# A minibinder against a TnsA endonuclease N-terminal domain-containing protein

The target was a TnsA endonuclease N-terminal domain-containing protein from Bacteroidota, possibly a single domain of it.

Target sequence: MKNKRPRTNQFKQAVENTPEVKNAHQEGLQAFKKDDRNKIELNNPKLCEGSVDIDTTVTTLYPQSNRWDYCLSYDGEVFFVEVHSANTSEVSTVIRKLQWLTDWLNNQAPRINALQAKRRHPFYWIQSNGFHILKTSSQFRQAIQHKIKPVAKLKL

Starting binder sequence: MTEEEEDAEMLEDLKVDAIYIMMKEGIVNPATFDENYASTLKKAEKKGLKMLKEKKARRKAEKKQQ

All structures and binding outcomes here were predicted by computer, not measured.

## Around target Arg141, Ile144 and Lys149

The first variant carried p.Tyr20Pro. In binder helix 1, Tyr20 lay against target His121, Ile144, Lys147 and Lys149, and hydrogen-bonded to the target backbone at Ile148 and Lys149. Predicted affinity worsened, and no reliable binding pose emerged. Proline probably gave up the ring's contacts, and may also have bent the helix.

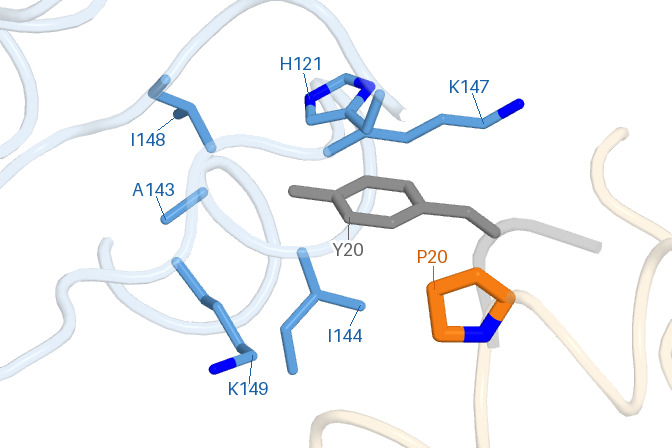
Close-up of p.Tyr20Pro, with the old side chain gray, the new one orange, and target residues, including His121, Ile144 and Lys149, blue. Throughout, dashed lines are the polar contacts of just the one model drawn; some don't hold up in repeat predictions, and the text doesn't count them.

The change p.Tyr20Glu replaced the same ring and its hydrogen-bonding hydroxyl with an acid. Carrying it, the binder was predicted to interact far more weakly than the parent sequence, and could not be placed with confidence. Despite the nearby target lysines, a negative charge apparently could not substitute for a broad aromatic surface.

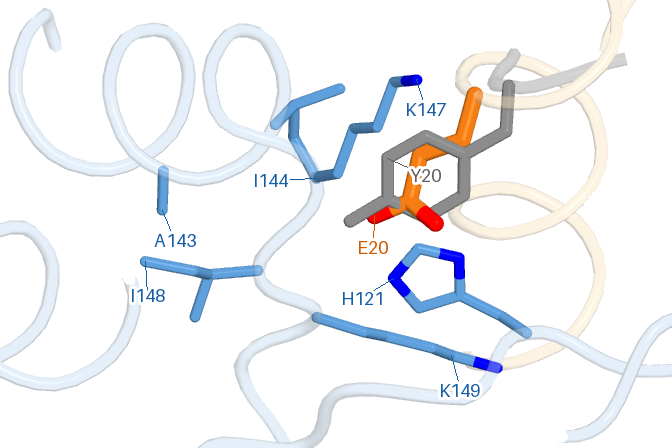
The p.Tyr20Glu variant laid onto the parent pose, beside target His121, Lys147 and Lys149.

Next, p.Val16Lys altered a helix 1 valine that nestled against target Phe140, Ile144 and Lys149. It seemed highly unfavorable to predicted binding and gave no dependable pose. Lysine probably forced a long, charged side chain into a largely nonpolar patch, next to the like charge of target Lys149.

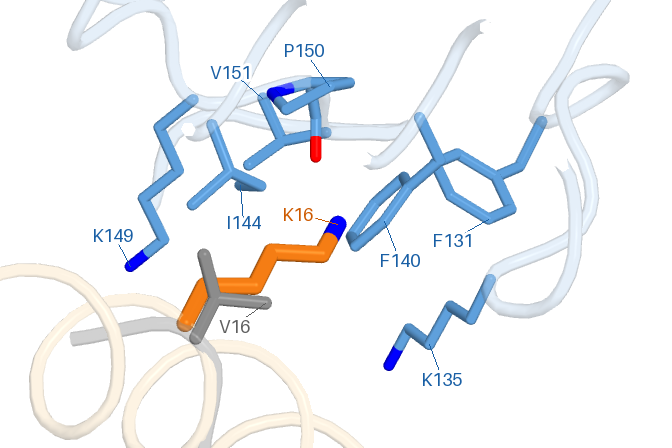
The p.Val16Lys variant laid onto the parent pose, near target Phe140, Ile144 and Lys149.

One residue along, p.Asp17Tyr removed a salt bridge to target Lys149. Computed binding fell back from that of the parent sequence, and the pose was uncertain. Loss of the charge pair, the added bulk, or both may have been responsible.

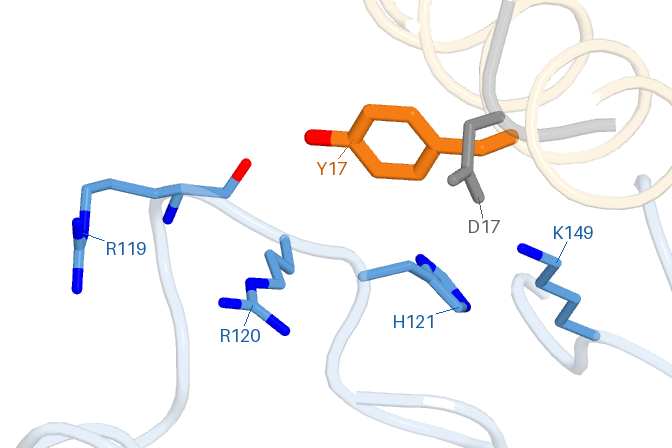
The p.Asp17Tyr variant laid onto the parent pose, with target Arg120, His121 and Lys149.

In helix 2, p.Tyr37Glu replaced a tyrosine that rested on target Arg141 and hydrogen-bonded to the backbone of target Lys135. The change seemed to diminish predicted affinity, leaving no convincing pose. Glutamate can pair with arginine, but this site probably suited a flat ring with a hydrogen-bond donor better.

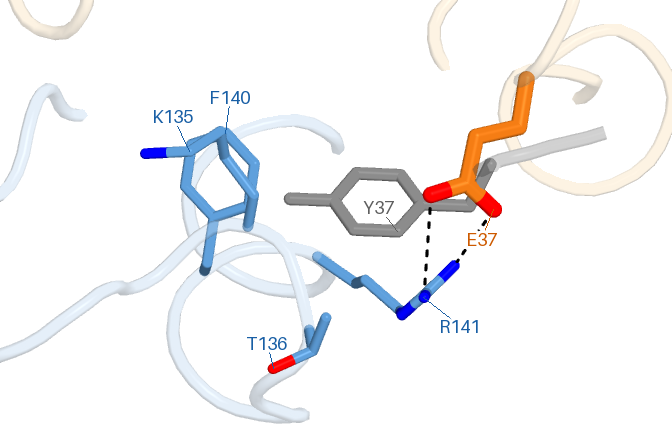
The change p.Tyr37Glu, with target Lys135, Phe140 and Arg141.

With p.Tyr20Asp, a shorter acid replaced the ring lying among target His121, Ile144, Lys147 and Lys149. Here modelled binding got far worse, again without a trustworthy pose. All three replacements pointed to a need for tyrosine's packing or hydrogen bonding. The starting design remained the parent sequence.

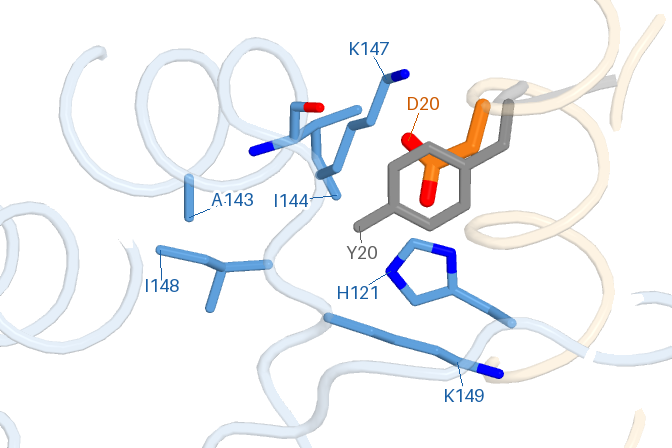
The p.Tyr20Asp variant laid onto the parent pose, beside target His121, Ile144 and Lys149.

## Binder positions 58 and 24

The change p.Arg58His affected a helix 2 arginine with no consistent target contact. Predicted affinity improved, and this variant became the parent sequence. His58 made no lasting contact at this stage either, so the contacts did not explain the gain.

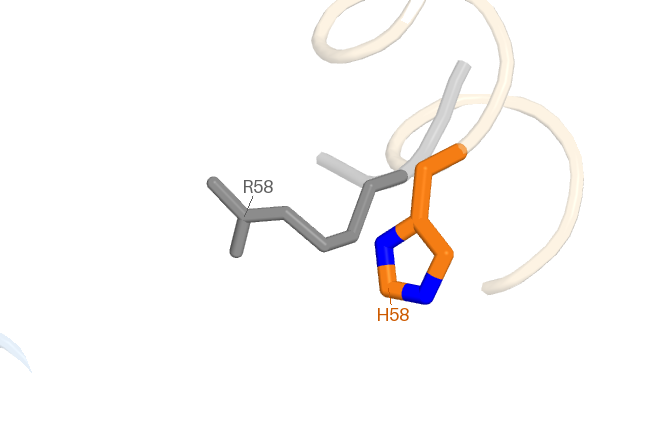
The change p.Arg58His, with the old binder laid onto the new pose and no target residue close enough to draw.

In helix 1, p.Lys24Arg replaced a lysine that only grazed target Lys118. With it, the binder formed a far stronger predicted interaction, and the change was kept. Arg24 lay against target Lys118 and hydrogen-bonded to its backbone, plausibly helped by arginine's longer reach and additional donors.

The pose also shifted, so the gain may not have been purely local. Binder Tyr20 met target Pro122, and binder Met23 met target Gln145. Meanwhile, Tyr20 lost its contacts with target Ile144 and Ile148, and binder Tyr37 lost its bond to target Lys135.

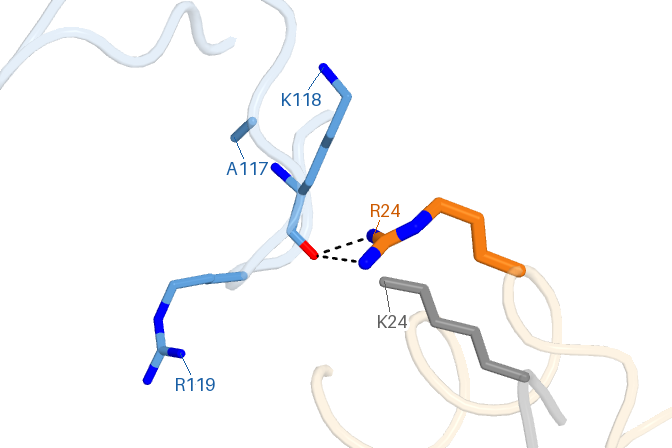
The change p.Lys24Arg, with target Ala117, Lys118 and Arg119.

Then p.His58Arg restored arginine where histidine still had no regular partner. It appeared inconsequential for predicted binding, and arginine found no partner either. Histidine's earlier advantage may have depended on the earlier pose. The parent sequence kept His58.

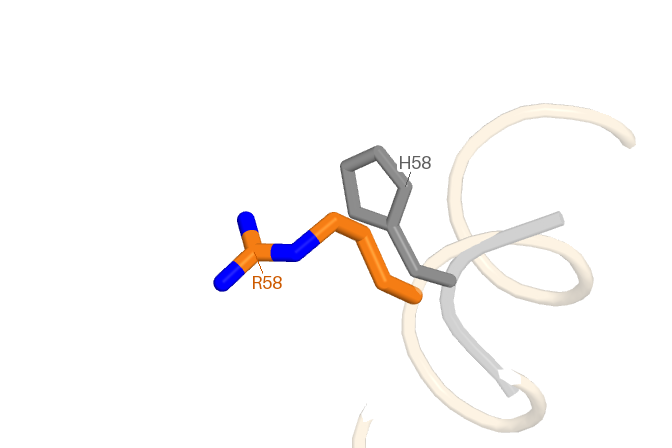
The change p.His58Arg, with no target residue near enough to show.

## Helix 1 opposite target Lys149 and Lys118

The change p.Asp13Thr removed an aspartate that held target Lys149 through a salt bridge and a backbone hydrogen bond. The prediction was a large regression from the parent sequence. Thr13 scarcely reached that lysine, and the binder moved. Its Glu12 met target Lys135 and its Tyr20 regained target Ile144 and Ile148, but the packing gained with Arg24 was lost. The charge pair had probably helped hold the helix in position.

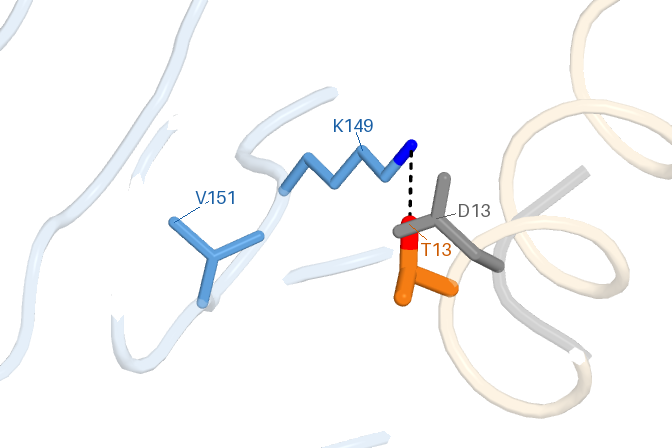
The change p.Asp13Thr, with target Lys149 and Val151.

Further along, p.Ile21Thr replaced an isoleucine that merely brushed target Lys118 and Arg119. It seemed to reduce predicted affinity sharply and was not retained. Thr21 had no stable target contact. In a shifted pose, binder Asp13 lost both links to target Lys149, while binder Tyr20 traded target Pro122 for the backbone of target Ile148. Isoleucine may have seated the helix in a way that the smaller, polar threonine could not.

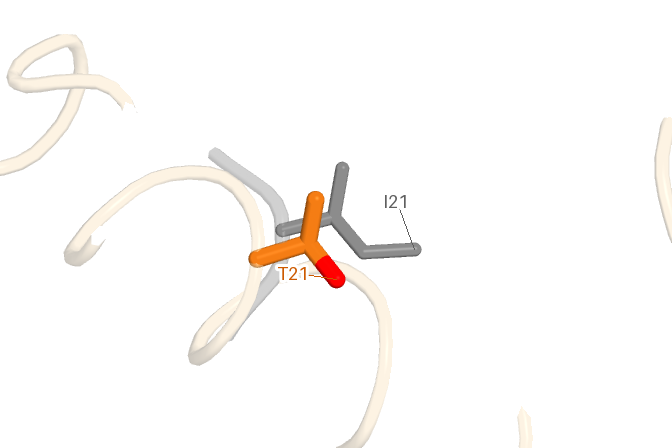
The change p.Ile21Thr, with the old binder laid onto the new pose and no target residue within drawing range.

## Around target Arg119 and Arg120

In helix 2, p.Lys55Glu reversed the charge of a lysine lying near the positive target Arg120. Predicted binding got better, and the change joined the parent sequence. Glu55 formed salt bridges with target Arg119 and Arg120, probably turning repulsion into attraction. Target Arg120 also gained a salt bridge to binder Asp13 and packing from binder Leu14 and Asp17, so both helices now engaged it.

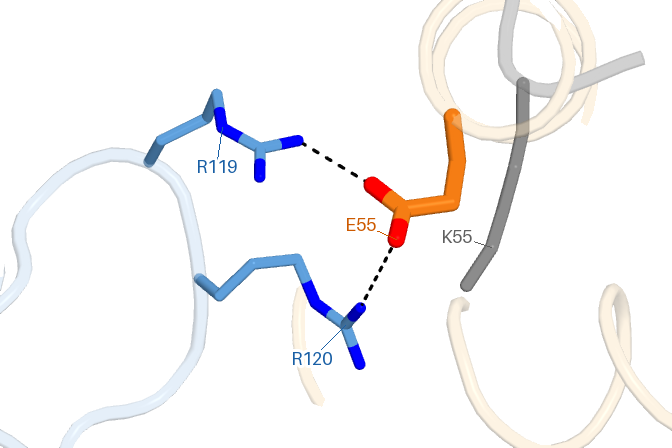
The change p.Lys55Glu, with target Arg119 and Arg120.

The variant p.Leu14Arg replaced the helix 1 leucine that now leaned on target Arg120. Computed affinity worsened. Arg14 sat near the positive charges of target Arg120 and Lys149. Binder Asp13 lost its bridge to target Arg120, and binder Asp17 lost its hydrogen bond to target His121 and its packing against target Lys149. Repulsion and these losses apparently outweighed a new hydrogen bond from binder Arg59 to target Asn43.

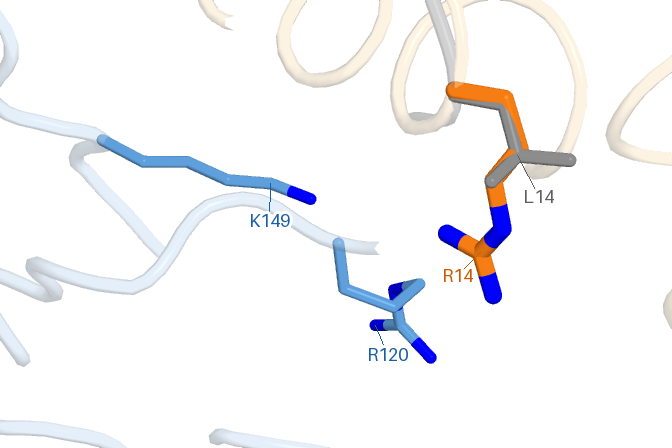
The change p.Leu14Arg, with target Arg120 and Lys149.

## Near target Arg141, Asn44 and Lys118

The change p.Asp34Asn neutralized a helix 2 aspartate that formed a salt bridge with target Arg141. The predicted interaction roughly matched that of the parent sequence. Asn34 only skimmed target Arg141 and Gln145, and binder Asp17 lost its packing against target Lys149. The bridge probably contributed little, as is common for charge pairs exposed to water.

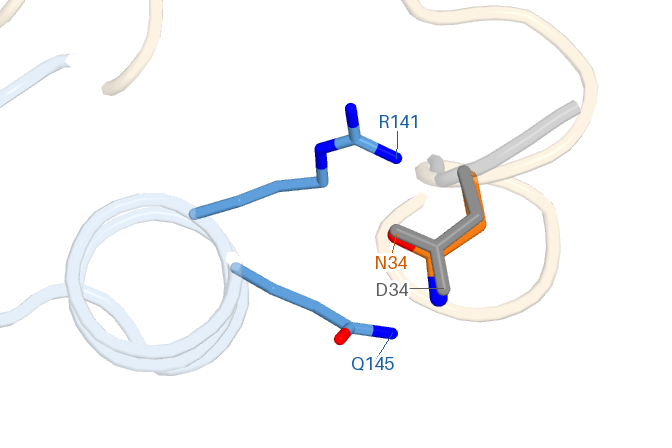
The change p.Asp34Asn, with target Arg141 and Gln145.

At the same position, p.Asp34Glu lengthened the acid paired with target Arg141. It seemed to make little difference to modelled binding. Glu34 preserved the bridge, and the two variants together suggested tolerance of modest changes in length or charge. Asp34 stayed.

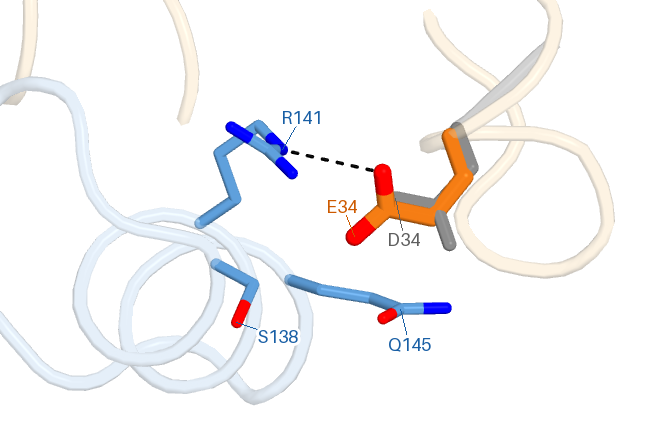
The change p.Asp34Glu, with target Ser138, Arg141 and Gln145.

At the binder's C-terminus, p.Gln66Ile replaced a glutamine that hydrogen-bonded to the backbone of target Asn43 and both bonded to and lay against target Asn44. The prediction was essentially unchanged, and Gln66 stayed. Ile66 made only glancing contact with target Lys46. Binder Gln65 may have compensated, gaining a backbone hydrogen bond with target Asn44 and packing against target Leu47.

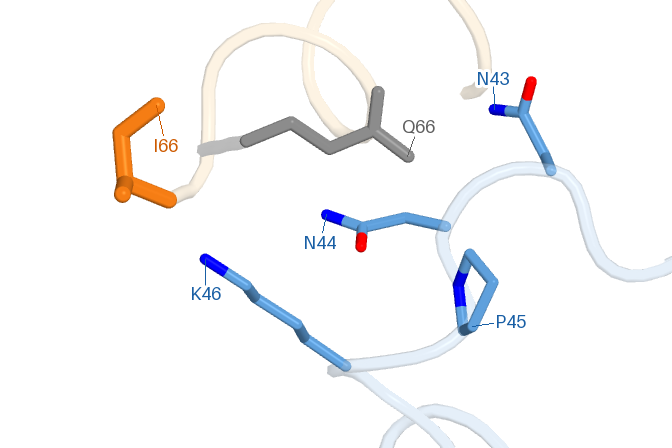
The change p.Gln66Ile, with target Asn43, Asn44 and Lys46.

Back in helix 1, p.Arg24Gln replaced the arginine that rested on target Lys118 and bonded to its backbone. It seemed to leave predicted affinity intact, and the parent sequence kept Arg24. Gln24 hydrogen-bonded to target Lys147 instead. What counted here may have been a hydrogen bond, which the original lysine lacked, more than a positive charge.

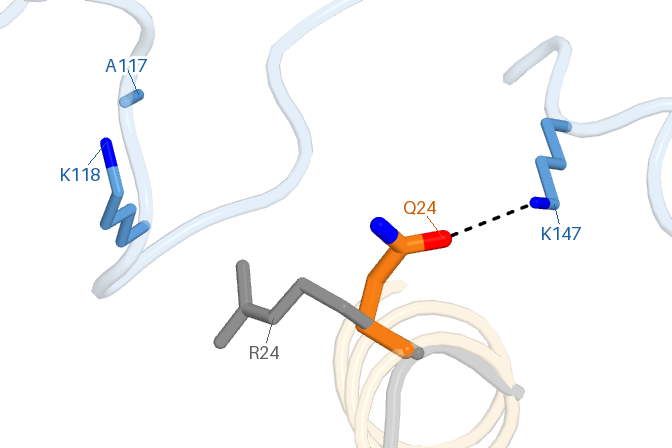
The change p.Arg24Gln, with target Ala117, Lys118 and Lys147.

## The whole interface

The best design carried p.Lys24Arg + p.Lys55Glu + p.Arg58His. It was predicted to bind far better than the start, with a confidently modelled interface.

Final binder sequence: MTEEEEDAEMLEDLKVDAIYIMMREGIVNPATFDENYASTLKKAEKKGLKMLKEEKAHRKAEKKQQ

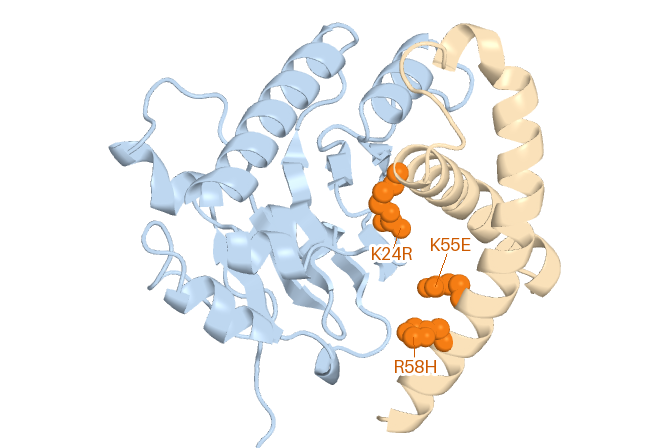
The final complex, with the target pale blue, the binder pale orange, and side chains differing from the start as orange spheres.

The predictions favored acids facing the target's basic residues, with binder Asp13 and Asp17 against target Arg120 and Lys149, and binder Glu55 against target Arg119 and Arg120. They also favored nonpolar side chains at binder positions 14, 16 and 21, tyrosines at 20 and 37, and a hydrogen-bonding arginine or glutamine at 24.

Binder positions 34 and 66 tolerated the changes tried. Binder His58 ultimately contacted target Asp75 and Arg119, although its advantage over arginine had been inconsistent. The predictions argued against positive charge at binder positions 14, 16 and 55, acids in place of either tyrosine, proline at 20, threonine at 21, and loss of the acids at 13 and 17.